Interviewer: The target is a Streptomyces polyketide synthesis cyclase: MADRILIVARMAPDNAEKVAALFAASDEQSLPADLGVTRRELFRYQDDLYFHLVEFAGDADRAMAAARIREDFRQLCADLDPLIRPYDPVTWRSPADATATPFYRWTPEEGALRP

The starting antibody Fv, its heavy (H:) and light (L:) chains each numbered sequentially, is: VH: EVQLVESGGGLVQPGGSLRLSCAASGFTFSKFLMNWVRQAPGKGLEWVGEIEGKILSYTTHYAESVKGRFTISRDDSKNSLYLQMNSLKTEDTAVYYCARLLRGYGYNPDSNENKNPWGQGTTVTVSS VL: DIVMTQTPLSLSVTPGQPASISCKSSQSLMGLFSLNYLNWVLQKPGQSPQRLIYEASNRASGVPDRFSGSGSGTDFTLKISRVEAEDVGVYYCMQNLYQVTFGQGTKLEIK

Modelled complex:
């Protein structure tokens, strides 16, 4: 079963092309394969809402823990930080605060799930 | 060794133009965002502008005080950064530095790639 | 633009004594990935600026361990545990999360 993370943040609309270019360059290297990333989709909504859906072949929490110590992941984060900011900087404490909480999933194979 | 060397400064009259150059060596120039920073006599450091590397399509940003008058460009094949200054004013009188101002520790903190070199500066004097 | 405010703007310190400089930003310098994009830069008399501290608390290569940085978000501090004669100059905080801005500078002198 694929595991997924949905990241919610803010991004000025003018930054969409830059963010896409940074991910395109990173996704051509070893990082996504090493973390088991099987899908990445970026969305924007209205003025400045940003959504990042990333799907993993394995456990997403383990993949993100492995990512945090990698030089290439840390560089990607530093490149993205001027372009994407916390949804609510007042309440934000860690990357986990940018992650949406799943509460329902359905597929034909699995049926309805309440995580 | 990571180095940045500025040149092209001089005396120019108000309304004039001048082009500064910065020669870079010791790192993969095309990867990095580069900055111009200036310092008026007896004053603090003031950011002038930046130009992104190849991945971000060489996008530029400028301080409000120079927007529309200054243009930053680069030539990655020559490891060179440029500042074209037009419509110069007396308040543009300063020492101009090129600098690589790295944003994170994504690079190894013990390597030459994690250095933030500044050049020696080149002096621009705008005077009648 | 992010405004960087340093205090004090001038320090006179007896050699061997500690020094402390505060820097406050008009908005948080903490990115989505918990990095703080605050740097300390020293300009010694007659020299180009040089970076002392990056990411709020990390010493640049070759910087003595008597220099330390701390802080997060909007409030940052540079400390020198024992000031030496070679430490004279102007200290700037600098943010590089967005378009770079500098504090006004703090001039450190030996008394």

Designer: All structures and binding changes here are computed predictions, not lab measurements.

Interviewer: The first trial is L:Y37F. In CDR-L1, L:Tyr37 rests against the target's Ala78 and Asp81 and hydrogen-bonds to Asp81. Is the variant a stronger binder or a weaker one?

Designer: A far weaker one, by prediction, with no reliable bound pose. Phenylalanine lacks only the hydroxyl, so that bond to Asp81 is probably an anchor. The start remains our baseline.

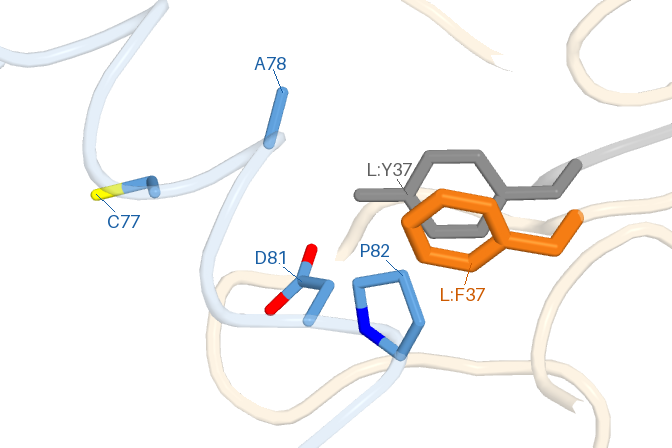
L:Y37F beside target Ala78 and Asp81, with the old side chain gray, the new one orange and target residues blue. In every panel, a dashed line is a polar contact in that particular model; the text follows the consensus of the predictions, so the two can differ.

Interviewer: In CDR-H3, H:Tyr105 grazes target Glu71. How does H:Y105Q change binding?

Designer: It leaves predicted binding about as is, so the baseline stays. Glutamine just brushes target Arg74, and neither side chain seems to contribute much.

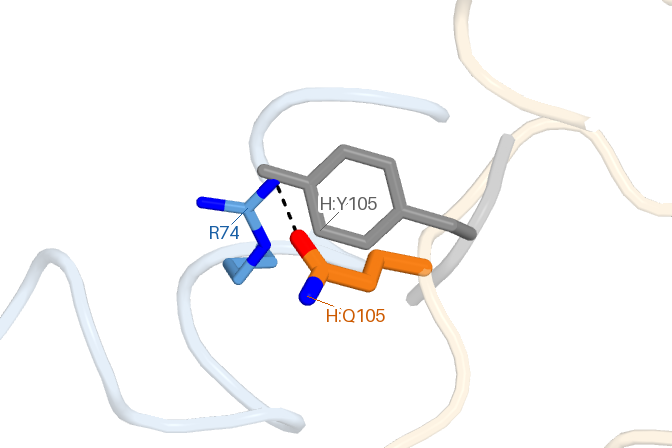
H:Y105Q beside target Arg74.

Interviewer: H:Y105L/L:S34G changes that tyrosine and L:Ser34, which skims target Trp92 through Pro95. Should I worry about binding?

Designer: No, it is predicted to improve, and this becomes the baseline. The leucine lightly touches target Glu71 and Gln75, the glycine only Pro95. Such faint contacts don't explain the gain or tell us which swap supplies it.

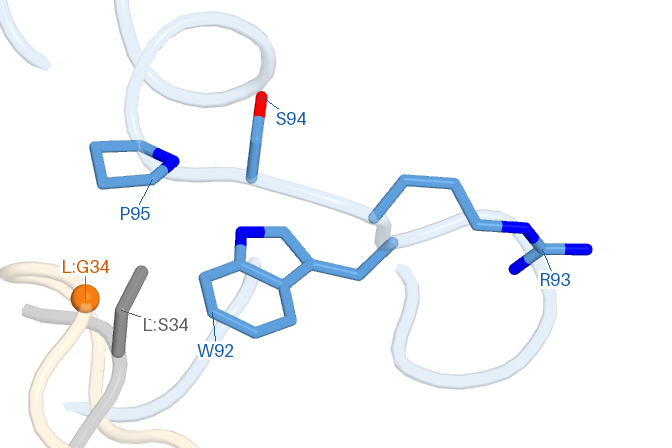
L:S34G beside target Trp92, Arg93, Ser94 and Pro95.

Interviewer: In H:Y107P/L:F33G, H:Tyr107 has no consistent target contact, while L:Phe33 lies against target Cys77, Leu80 and Asp81. Stronger or weaker?

Designer: Stronger in the model, so both swaps carry forward. L:Gly33 hardly touches the target, but L:Met30 gains a backbone hydrogen bond to target Trp92. Glycine may let CDR-L1 settle better, though the proline, still without steady contact, could also contribute.

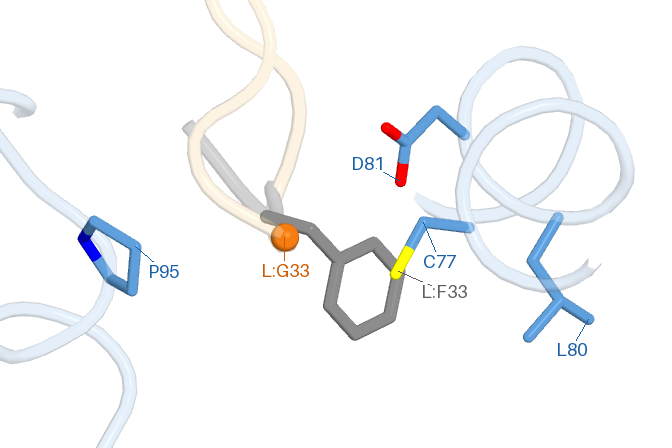
L:F33G beside target Cys77, Leu80, Asp81 and Pro95.

Interviewer: H:Gly106 brushes target Glu71 and Arg74, and L:Gly34 brushes Pro95. What does H:G106N/L:G34S do to binding?

Designer: It sharply erodes predicted binding, and the baseline stands. The asparagine grazes target Gln75, and the serine presses on Pro95. Either loop may need glycine's backbone freedom, but the pair can't tell us which.

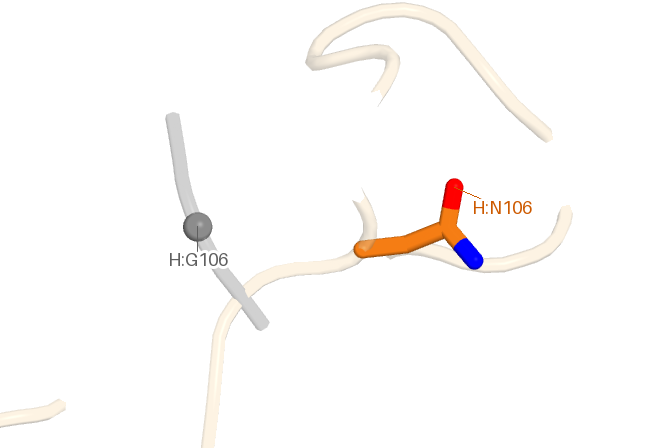
H:G106N, with the old binder laid onto the new pose and no target residue close enough to draw.

Interviewer: Next is H:L56G/L:G31L. H:Leu56, in CDR-H2, sits against target Lys18 and Leu22, while L:Gly31 skims Asp81 and Trp92. Is there cause for concern?

Designer: Yes, predicted binding is far worse, with no dependable pose, so neither swap stays. Losing a hydrophobic contact, crowding CDR-L1, or both could be responsible.

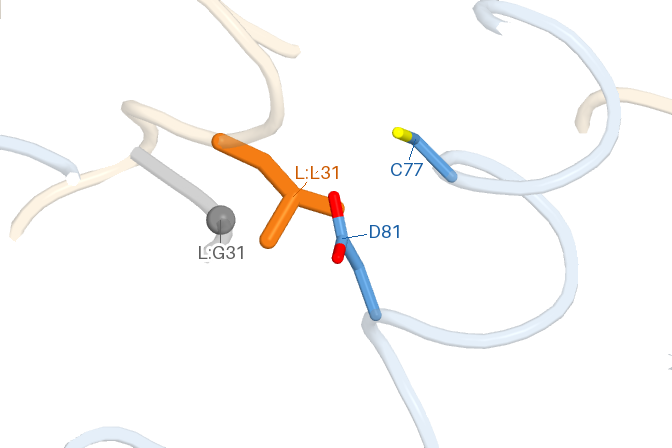
L:G31L near target Cys77 and Asp81, with the variant laid onto the earlier design's pose.

Interviewer: L:G33F restores the ring where L:Gly33 only grazes target Cys77, Asp81 and Pro95. Is that a stronger binder than the baseline, or a weaker one?

Designer: A weaker one, as computed, so glycine stays. The ring again lies against target Cys77, Leu80 and Asp81, and L:Leu32 picks up Ala98, so more contact need not help. This single swap supports a benefit from L:Gly33 itself, perhaps through loop shape.

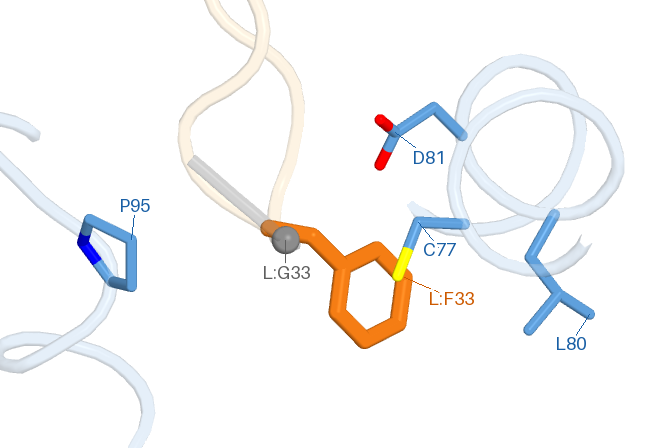
L:G33F beside target Cys77, Leu80, Asp81 and Pro95.

Interviewer: H:Pro107 has no steady target partner, and L:Tyr98, in CDR-L3, leans on target Pro82. Briefly, how does H:P107K/L:Y98R affect binding?

Designer: It lowers predicted binding, and both are dropped. The lysine just reaches target Arg74, while the new arginine lies against target Arg85. Each brings positive charge toward positive charge, so repulsion is plausible.

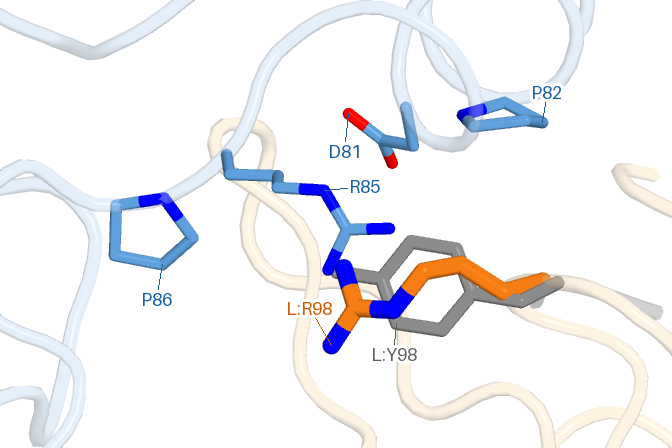
L:Y98R beside target Pro82 and Arg85.

Interviewer: L:Met30 nestles against target Trp92 and makes a backbone hydrogen bond to it. L:Glu55, in CDR-L2, forms a salt bridge with target Arg74. Should L:M30I/L:E55Q worry me?

Designer: Yes, binding is predicted to worsen greatly, so we keep the baseline. Isoleucine retains the backbone bond but loses the packing, and glutamine reduces the salt bridge to a hydrogen bond. Either loss could account for it.

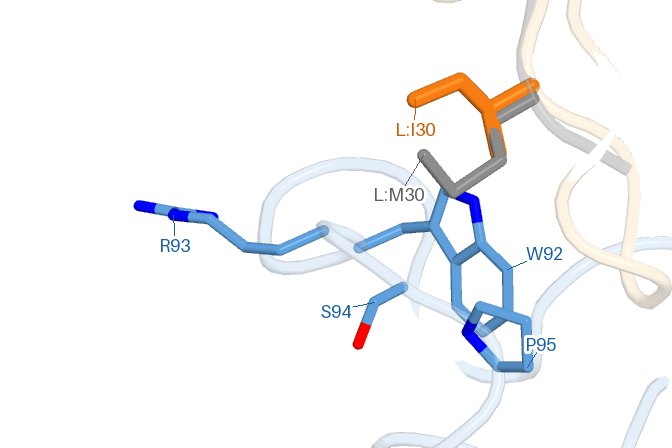
L:M30I beside target Trp92 through Pro95.

Interviewer: In CDR-H3, H:Gly104 lightly touches target Arg74, Gln75 and Ala78. Does H:G104V make a stronger binder or a weaker one?

Designer: A stronger one by prediction, and the new baseline. Valine fits against target Gln75 and Ala78, and H:Leu105 gains a backbone hydrogen bond to Arg74. The small branched side chain probably fills a gap along the helix and steadies the loop.

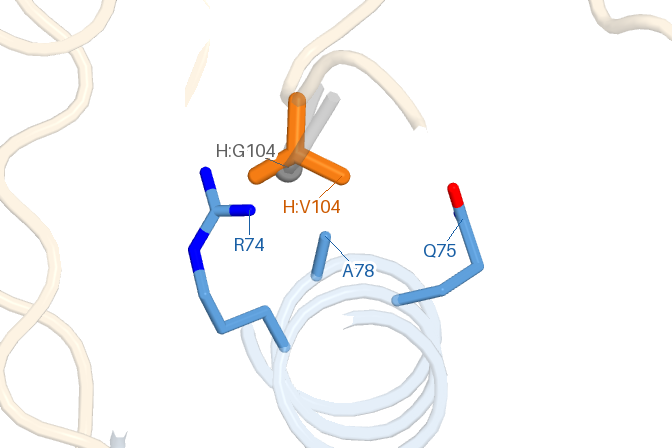
H:G104V beside target Arg74, Gln75 and Ala78.

Interviewer: Its neighbor H:Arg103 lies across target Ala78 and Pro82. What is the effect of H:R103Y?

Designer: Modelled binding falls steeply, so arginine stays. Tyrosine keeps target Ala78 and hydrogen-bonds to Arg74 and Gln75, but leaves Pro82. H:Val104 also loses its packing on Ala78, H:Thr59 its packing on target Lys18, and H:Leu105 its backbone bond. The rigid ring seems to win its bonds at the expense of the surrounding fit.

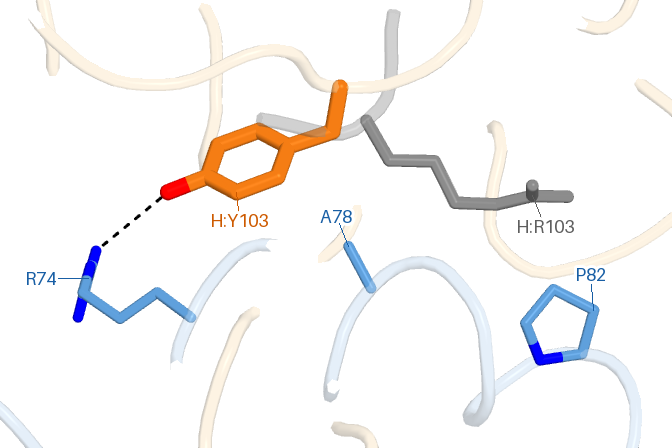
H:R103Y beside target Arg74, Ala78 and Pro82.

Interviewer: H:G106F/L:G34S replaces glycines that brush target Glu71 and Pro95, respectively. Should I fear for binding?

Designer: Yes, it is predicted to be much weaker, and the baseline holds. Both new side chains make fuller contact with those partners, so the contacts don't explain the drop. Lost flexibility in either loop might.

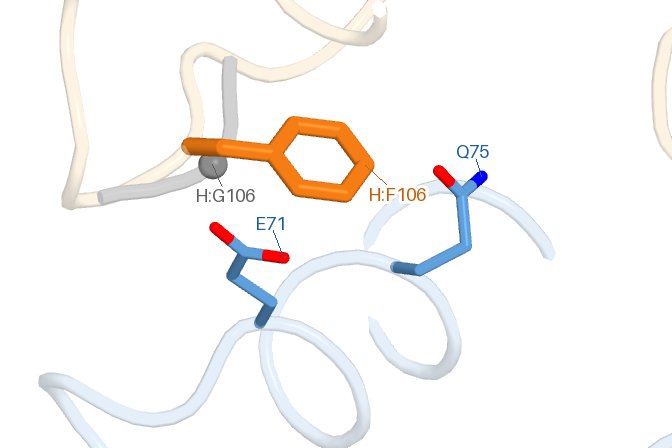
H:G106F near target Glu71 and Gln75, with the old binder laid onto the new pose.

Interviewer: H:G106E/L:Y98W changes the same glycine by target Glu71, plus L:Tyr98, now resting on target Pro82 and Arg85. Stronger or weaker?

Designer: Far weaker in the model, so neither is kept. Tryptophan holds both contacts, the glutamate grazes Glu71, and H:Leu105 loses its bond to target Arg74. A disturbed CDR-H3 would fit every replacement of H:Gly106, though charge repulsion or tryptophan's bulk may matter here.

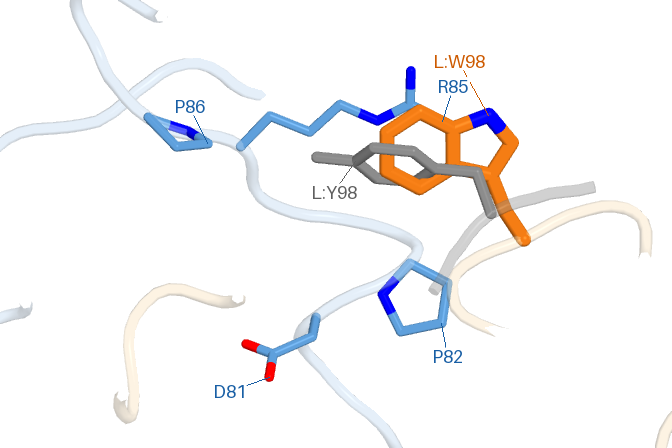
L:Y98W beside target Pro82 and Arg85.

Interviewer: H:I55W/L:Y98I alters that tyrosine and H:Ile55, which skims target Ala21, Leu22 and Ala25 from CDR-H2. How does binding respond?

Designer: It is predicted to drop heavily, leaving the baseline unchanged. Tryptophan finds no steady contact, and L:Ile98 keeps target Arg85 but loses Pro82. H:Leu56 slips off Leu22, H:Thr59 stops packing against Lys18, and H:Leu105 loses its backbone bond. Either swap might shift how the antibody sits.

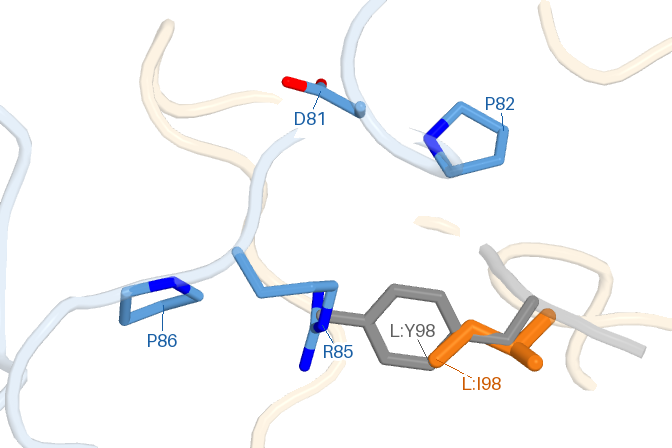
L:Y98I beside target Pro82 and Arg85.

Interviewer: Which design ranks highest overall?

Designer: The one carrying H:G104V/H:Y105L/H:Y107P/L:F33G/L:S34G, predicted to bind far better than the start, with a confidently modelled interface: VH: EVQLVESGGGLVQPGGSLRLSCAASGFTFSKFLMNWVRQAPGKGLEWVGEIEGKILSYTTHYAESVKGRFTISRDDSKNSLYLQMNSLKTEDTAVYYCARLLRVLGPNPDSNENKNPWGQGTTVTVSS VL: DIVMTQTPLSLSVTPGQPASISCKSSQSLMGLGGLNYLNWVLQKPGQSPQRLIYEASNRASGVPDRFSGSGSGTDFTLKISRVEAEDVGVYYCMQNLYQVTFGQGTKLEIK

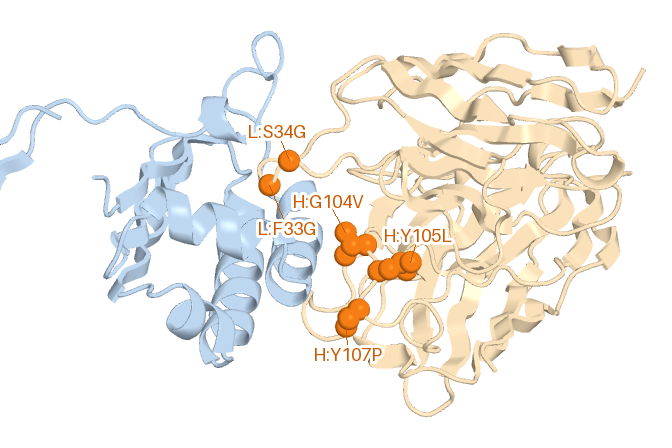
The final complex, with the target pale blue, the binder pale orange and side chains that differ from the start as orange spheres.

Interviewer: What does this target want from a binder?

Designer: The predictions favor a close fit along the target's Arg74 to Pro82 stretch. Single swaps support a hydroxyl on L:Tyr37 for Asp81, a long, flexible H:Arg103 over Ala78 and Pro82, a compact hydrophobic H:Val104 against Gln75 and Ala78, and glycine at L:33.

Paired swaps suggest, less certainly, keeping acidic L:Glu55 for target Arg74, L:Met30 by Trp92, aromatic L:Tyr98 on Pro82 and Arg85, hydrophobic H:Leu56 on Lys18 and Leu22, and glycines at H:106 and L:34. L:Leu32, never varied, adds hydrophobic contact with target Ala9, Ile84 and Trp92.

The predictions argue against positive charge beside the target's arginines, and against bulky rings that add contacts while unsettling the loops around them.